# Fitting a Helical Minibinder to a Devosia Hemerythrin Domain

How do you cover a greasy patch of protein that has charges around its rim? That is the problem posed by this site on a hemerythrin domain-containing protein from Devosia. Its helices expose leucine, isoleucine and alanine, with arginines and acidic side chains close by.

Here is the target: MPRPDPATVHQVALDHQALLLLCDLLESVADRLPHDLDRAECLILGRALAPMLHRIRQHEEQVLFPALLGWGAVLPDIVETIDRLRLEHQVDGCYAEDVEDMLRSYGESRPNLAPDAAGFMLRGFFESLRRHVAFERQLLVPLFELTAEGRRGERS

And here is our starting binder, 75 residues long: DDIEKEYKKVMDQFEKLKKKIRKQAKQGRKKLSEEEDDEEEKARTKIMIHAAKLLLKIFEDAEEEFDEEFKEEEQ

Structure prediction before any mutation:
Amino acid sequence: MPRPDPATVHQVALDHQALLLLCDLLESVADRLPHDLDRAECLILGRALAPMLHRIRQHEEQVLFPALLGWGAVLPDIVETIDRLRLEHQVDGCYAEDVEDMLRSYGESRPNLAPDAAGFMLRGFFESLRRHVAFERQLLVPLFELTAEGRRGERS
Amino acid sequence: DDIEKEYKKVMDQFEKLKKKIRKQAKQGRKKLSEEEDDEEEKARTKIMIHAAKLLLKIFEDAEEEFDEEFKEEEQ
Repeated sequence: MPRPDPATVHQVALDHQALLLLCDLLESVADRLPHDLDRAECLILGRALAPMLHRIRQHEEQVLFPALLGWGAVLPDIVETIDRLRLEHQVDGCYAEDVEDMLRSYGESRPNLAPDAAGFMLRGFFESLRRHVAFERQLLVPLFELTAEGRRGERS
Repeated sequence: DDIEKEYKKVMDQFEKLKKKIRKQAKQGRKKLSEEEDDEEEKARTKIMIHAAKLLLKIFEDAEEEFDEEFKEEEQ
């Protein structure tokens, strides 16, 4: 029954925080539509989505989820939970493609959606990502606490 | 002319975005130097600093891709 490696949990926390920073920047874009839009910001944010999501998906599906399955007697329904998270990765990835296309279109001054529609698309997207992170953090909080308590117990 | 002016405008705005992220890393380092007694808060602050640096790297890679596409269109 080995617990997930603390380094694995730390990497997830790092990636989640970077993704939340990206979500904050996407929200800033949505707040400035339609009049105060920075085209360069749209171009860069649009290009950053796929690498960020790929990094998170790859680490979680190749490292975190197998570790949780190996530990899984502690979490009832872990297989179903992981299946849900894999589906969310797929759905968010498809959504990111639409957001990337929209941000590129605005960055190139050839918008493919009206500003209200673009704003709703952005908000749906970054809120979906925030909910995904929040759920994974709730799943992982006991692992952080158990790891911290174990280290302090050993010192004693 | 007009294309080069637009390119320079884009690259200037890209530098502004990178400055926003560098500022978050700098604020995290300042907060870390002020945190003396709370190891959990120090750990969260270190995560924030590293996350900002990760996002900067991703943005730098995106900038390189944009620059390469601009050069290809000029050829």

The binder's first helix lies near target Arg39, Ala40 and Ile44, while its second runs from target Ala13 across to Arg47. All the structures come from modelling, and every effect on binding is computed from them, not measured. Each step starts from the best design so far.

## The nonpolar face and its charged rim

We begin with F14T+E40M: a far worse binder, by prediction. In the starting design, binder Phe14 rests on target Ile44, and binder Glu40 forms a salt bridge with target Arg152. The variant has no reliable pose, so we cannot tell whether losing the ring or the charge matters more.

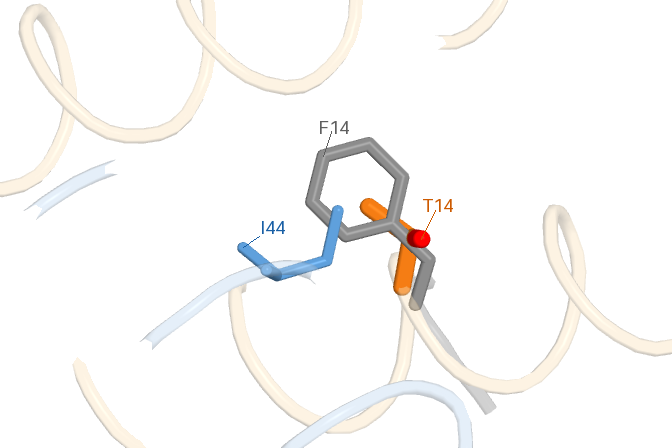
Binder change F14T beside target Ile44, with the old side chain in gray, the new one in orange and the target in blue. In every panel, a dashed line is a polar contact in that particular model; the description keeps to bonds found in a majority of the models.

The L54F form of the binder is predicted to grip the target less tightly. Binder Leu54 touches target Ala18 and Arg55, and the phenylalanine also reaches Leu14, Met52 and Ile56. But its neighbours shift, and although they gain some contacts, binder Leu55 and Phe59 both lose target Leu22. The ring may buy its reach at the expense of nearby packing.

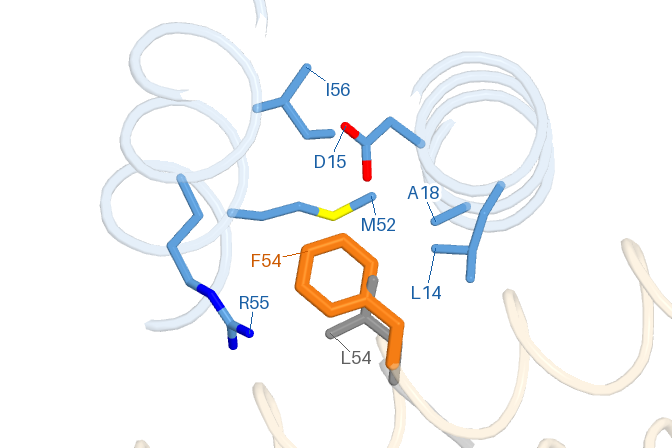
L54F among target Leu14, Ala18, Met52, Arg55 and Ile56.

Q13E+E69K is expected to lower affinity sharply. Binder Gln13 sits against target Asp38 and Ala40, while binder Glu69 pairs with target Arg47. Each change would put like charges together, so repulsion is a reasonable guess, though we have no trustworthy pose to check it against.

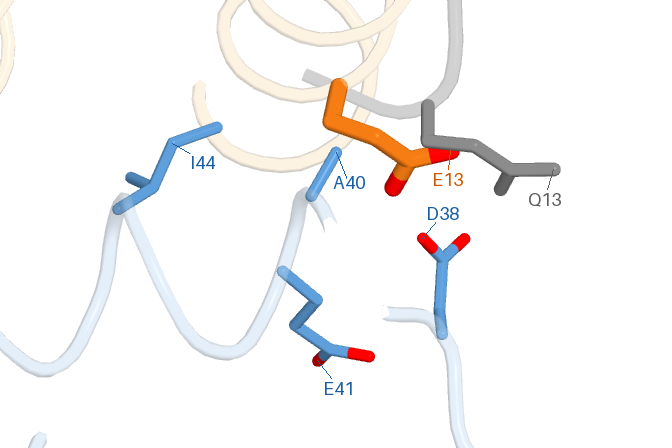
Q13E beside target Asp38, Ala40, Glu41 and Ile44.

With E69A, the complex is predicted to form less readily. The salt bridge to target Arg47 goes, and alanine only grazes that residue. Binder Lys20 also loses its bridge to target Glu41. The acid at position 69 seems useful, and we stay with the starting design.

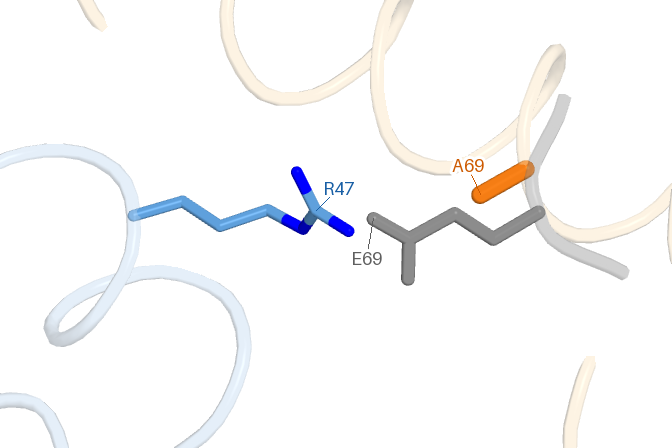
E69A opposite target Arg47.

Our summary for L54I: a predicted improvement. Isoleucine keeps target Ala18 and Arg55 and adds Leu14. Nearby, binder Ile47 also gains target Leu14, and binder Ile58 gains target Pro51. Binder Lys9 no longer sits near the like-charged target Arg39, although binder Lys20 loses its salt bridge. Leucine and isoleucine are the same size, so branching closer to the backbone probably just fits better. We carry L54I forward.

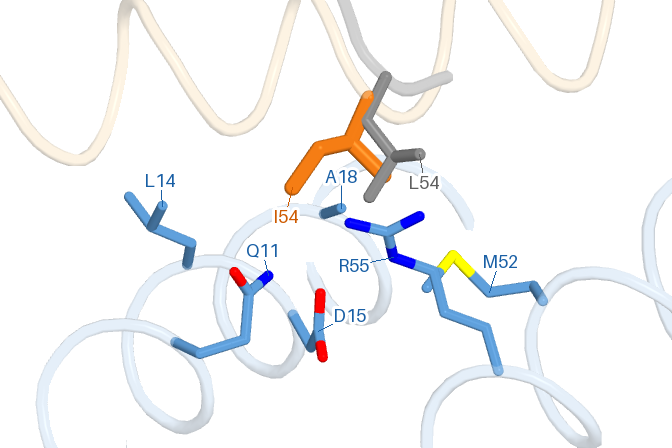
L54I among target Leu14, Asp15, Ala18, Met52 and Arg55.

For E39A+A62V, the computed binding outlook is positive. Binder position 39 has no lasting contact with the target before or after. Position 62 lies against target Arg47 in both designs, and binder Val10 gains target Ile44. Valine may cover the arginine's hydrocarbon stem more fully, but this step cannot divide the credit. We keep both changes.

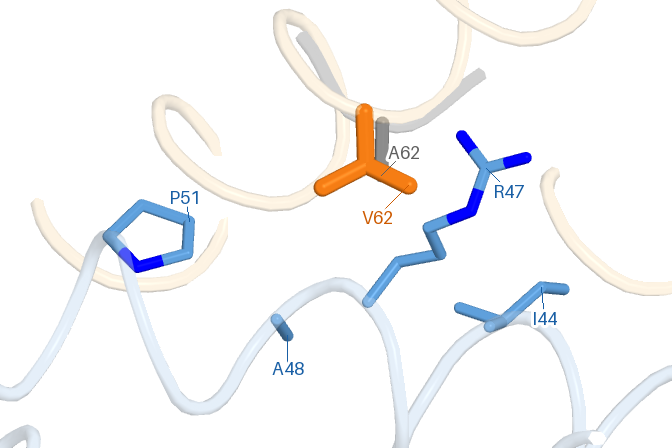
A62V near target Ile44, Arg47, Ala48 and Pro51.

## The acidic edge and the second helix

Next, Q13R: essentially no change in predicted binding. Like the glutamine, arginine lies on target Ala40, Glu41 and Ile44, and it adds a salt bridge to Asp38. Why no gain? An exposed ion pair may only just repay the cost of shedding water and pinning down a flexible chain. The binder keeps Gln13.

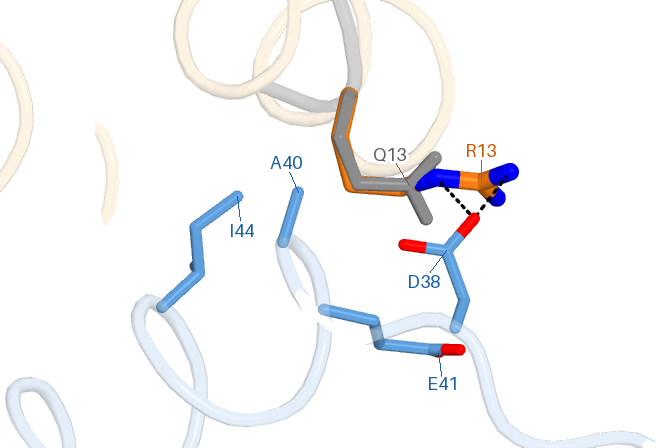
Q13R beside target Asp38, Ala40, Glu41 and Ile44.

The I58R+F59L form holds the target less tightly in the model. Binder Ile58 covers target Ala48, Pro51 and Met52, and arginine gives up Ala48. Binder Phe59 spans target Leu25, Ile44, Leu45 and Ala48, whereas leucine merely brushes Ile44 and Ala48. A charge on a nonpolar surface and a thinner cover beside it could both contribute.

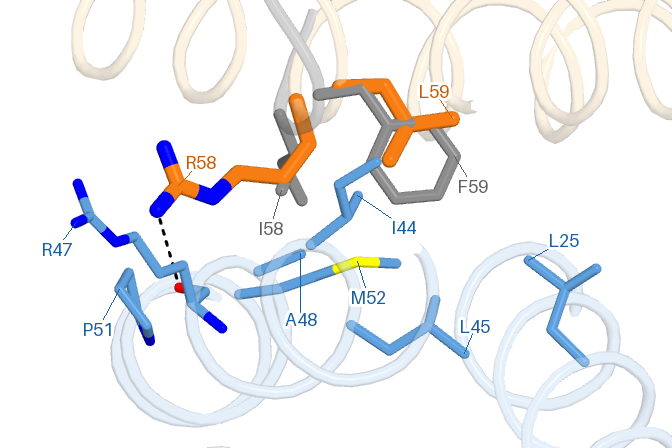
I58R+F59L against target Leu25, Ile44, Leu45, Ala48, Pro51 and Met52.

M48R in the binder is expected to leave affinity about intact. Methionine touches target Gln17 and Leu21, and arginine retains only Gln17. That suggests this position's contact with target Leu21 is dispensable. With nothing gained, we keep the methionine.

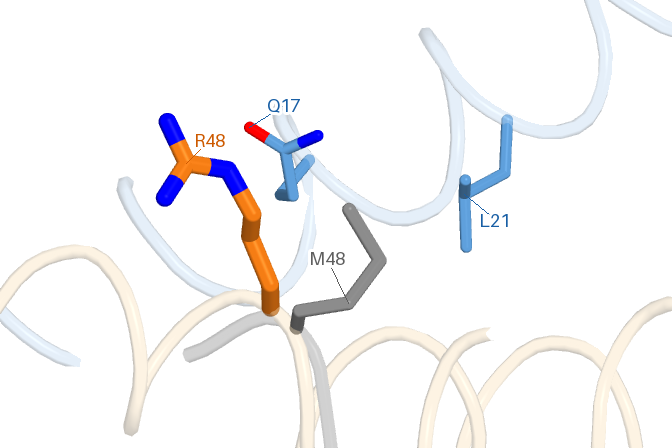
M48R beside target Gln17 and Leu21.

With Q24Y+F66N, the complex is predicted to form far less readily. Beforehand, binder Gln24 only skims target Leu21, and binder Phe66 only skims target Arg47. The variant cannot be placed with confidence, and such light contacts do not explain so large a loss.

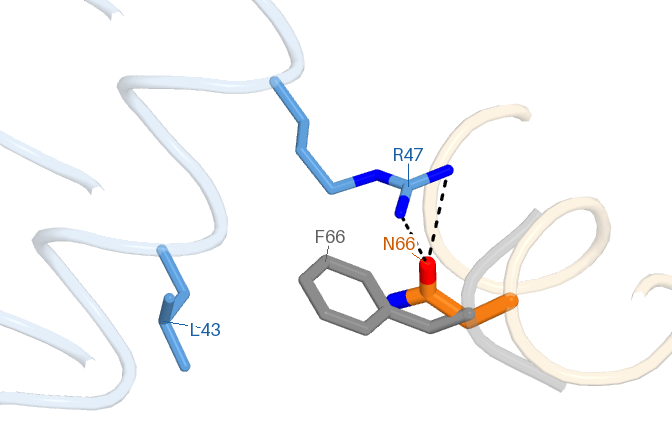
F66N near target Leu43 and Arg47.

The verdict on A51I: a large predicted setback. Binder Ala51 tucks its methyl group against target Gln17 and Ala18. With isoleucine there, no dependable pose emerges. The likely reason is that the helices approach too closely to admit a bulky, branched side chain.

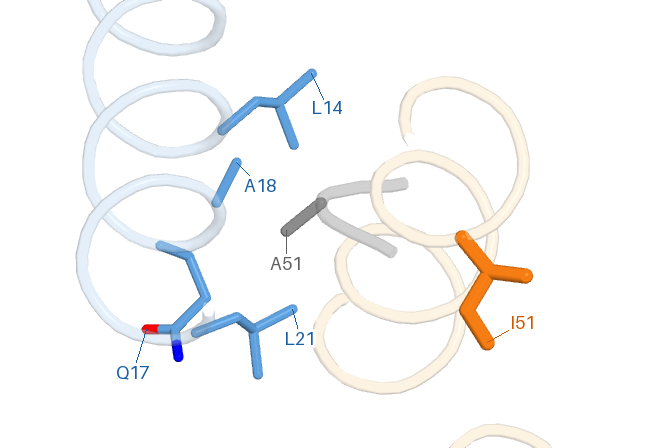
A51I laid onto the earlier design's pose, with target Leu14, Gln17, Ala18 and Leu21.

## Around target Ile44 and along the first helix

For F14L+V62S, the predicted binding outlook is strongly negative. Leucine at binder position 14 still meets target Ile44, but serine at 62 hardly reaches target Arg47, where valine sat snugly. Contacts along the first helix change too. Binder Glu6 loses its bridge to target Arg39, binder Val10 loses target Ala40, and binder Lys20 leaves target Leu25 for a place near Glu41 and Arg32. Either change could be behind this.

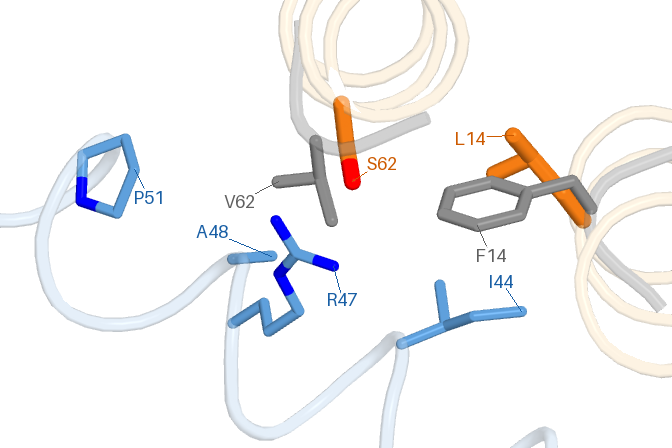
F14L+V62S with target Ile44, Arg47, Ala48 and Pro51.

Now V10F+M48W: a worse binder, as modelled. Binder Val10 sits on target Ala40 and Ile44, yet the larger phenylalanine finds no stable contact, and binder Gln13 loses target Glu41 and Ile44. Tryptophan at 48 keeps methionine's partners, target Gln17 and Leu21. The losses point toward position 10, although the pair leaves that unproven.

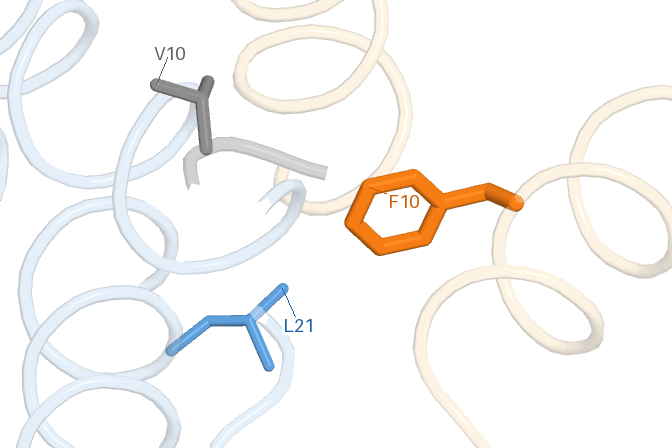
V10F with target Leu21, the old binder laid onto the new pose.

The Q13M form is predicted to grip the target more tightly. Methionine keeps glutamine's contacts with target Ala40, Glu41 and Ile44 and extends to Asp38. Remember that arginine reaches the same residues with no benefit. The difference is plausibly that a flexible, uncharged chain covers their carbon atoms at little cost in lost hydration. Q13M joins the best design so far.

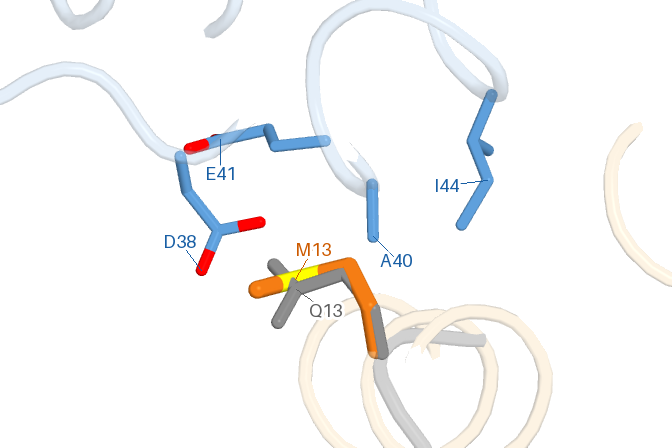
Q13M beside target Asp38, Ala40, Glu41 and Ile44.

S33E is expected to leave affinity much as it is. Neither serine nor glutamate at this binder position makes a persistent contact with the target, so the new charge presumably has little to act on. We keep the serine.

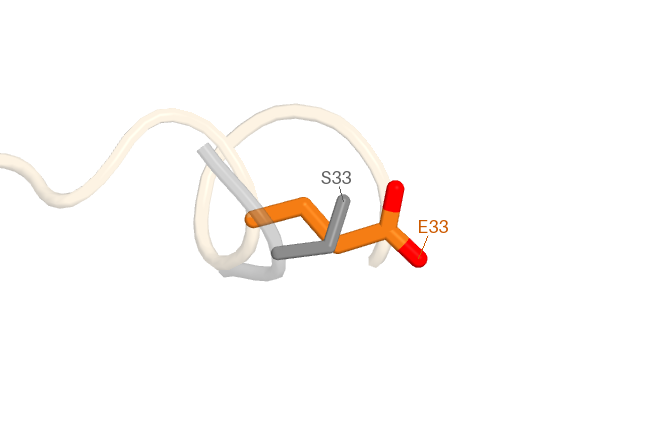
S33E, with no target residue close enough to draw.

## From target Leu14 across to Met52

With M48L+I54W, the modelled complex forms far less readily. Leucine at 48 preserves the contacts with target Gln17 and Leu21. Tryptophan at 54 keeps target Ala18 and Arg55, drops Leu14 and spreads onto Asp15, Met52 and Ile56. Meanwhile binder Lys20, Leu55 and Ile58 lose target Leu25, Leu22 and Pro51, respectively. This step does not isolate the tryptophan, but it echoes L54F, where a ring also comes with the loss of target Leu22.

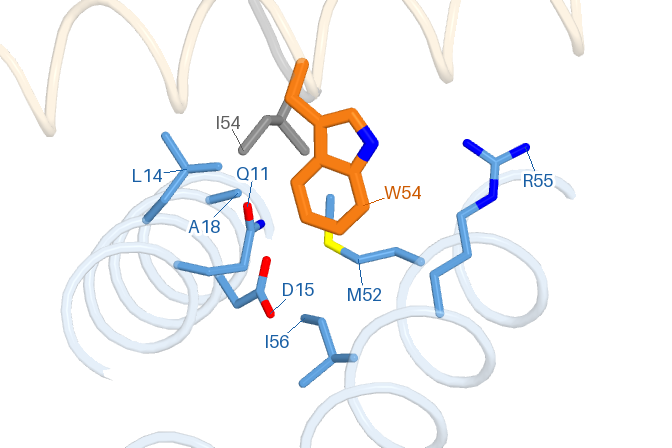
I54W among target Leu14, Asp15, Ala18, Met52, Arg55 and Ile56.

Our summary for F14L+I58L: predicted to be about neutral. Binder position 14 still touches target Ile44, and position 58 still covers target Ala48, Pro51 and Met52. Binder Val62 gains target Ala48, and binder Phe66 gains target Ile44. We do not adopt the pair, but its tolerance hints that serine is the larger problem in F14L+V62S.

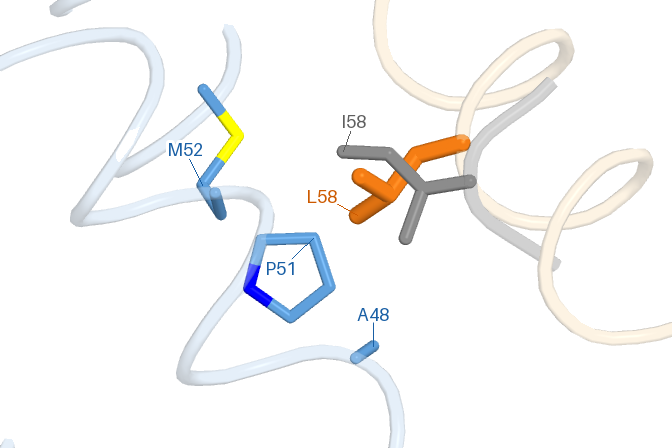
I58L against target Ala48, Pro51 and Met52.

For F14L+I47P, the computed binding outlook is negative. Leucine again holds on to target Ile44. Binder Ile47 lies across target Ala13, Leu14 and Gln17, whereas proline makes only glancing contact with Leu14. New contacts from binder Leu17 to target Glu41 and binder Phe66 to target Ile44 apparently do not compensate. Proline also lacks the backbone hydrogen that a helix uses for bonding, making it the likelier cause, though it is not tested alone.

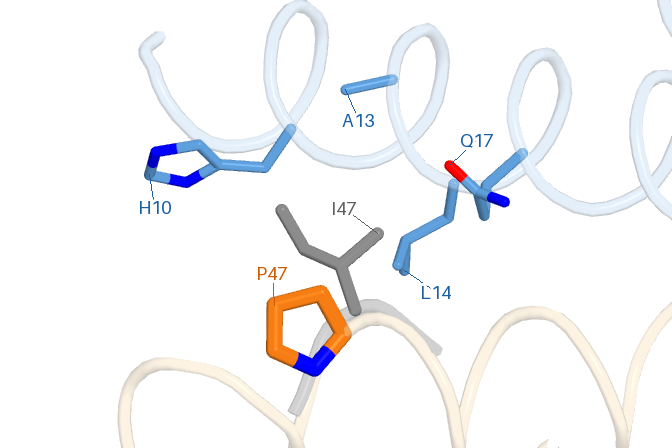
I47P near target His10, Ala13, Leu14 and Gln17.

## The whole interface

The best design overall carries Q13M+E39A+L54I+A62V, and it is predicted to bind far better than the start.

Here is its sequence: DDIEKEYKKVMDMFEKLKKKIRKQAKQGRKKLSEEEDDAEEKARTKIMIHAAKILLKIFEDVEEEFDEEFKEEEQ

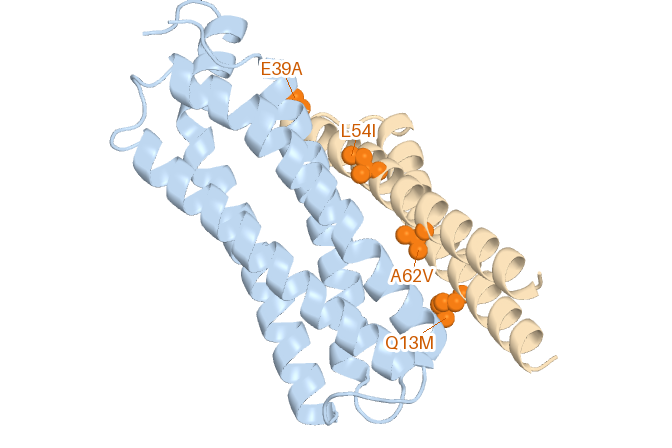
The final complex, with the target in pale blue, the binder in pale orange and the side chains that differ from the start as orange spheres.

So what does this target want? The predictions favor a nonpolar stripe along the binder's second helix, made of Ile47, Ala51, Ile54, Leu55, Ile58, Phe59 and Val62, each sized to its place. That means a small residue at 51, against target Gln17 and Ala18, and isoleucine at 54. Paired changes suggest an aliphatic chain at 58, a ring at 59 and valine at 62. Binder positions 14 and 48 appear more forgiving.

On the first helix, the predictions favor methionine at 13 and, less certainly, a compact valine at 10, both over target Ala40 and Ile44. At the rim, the favored design sets acids against arginines, with binder Glu6 facing target Arg39 and binder Glu65 and Glu69 facing target Arg47.

The predictions argue against bulk at binder position 51, aromatic rings at 54 and removing the acid at 69. On the weaker evidence of paired changes, they also discourage like charges facing each other at the rim, and proline, serine or arginine within the nonpolar stripe.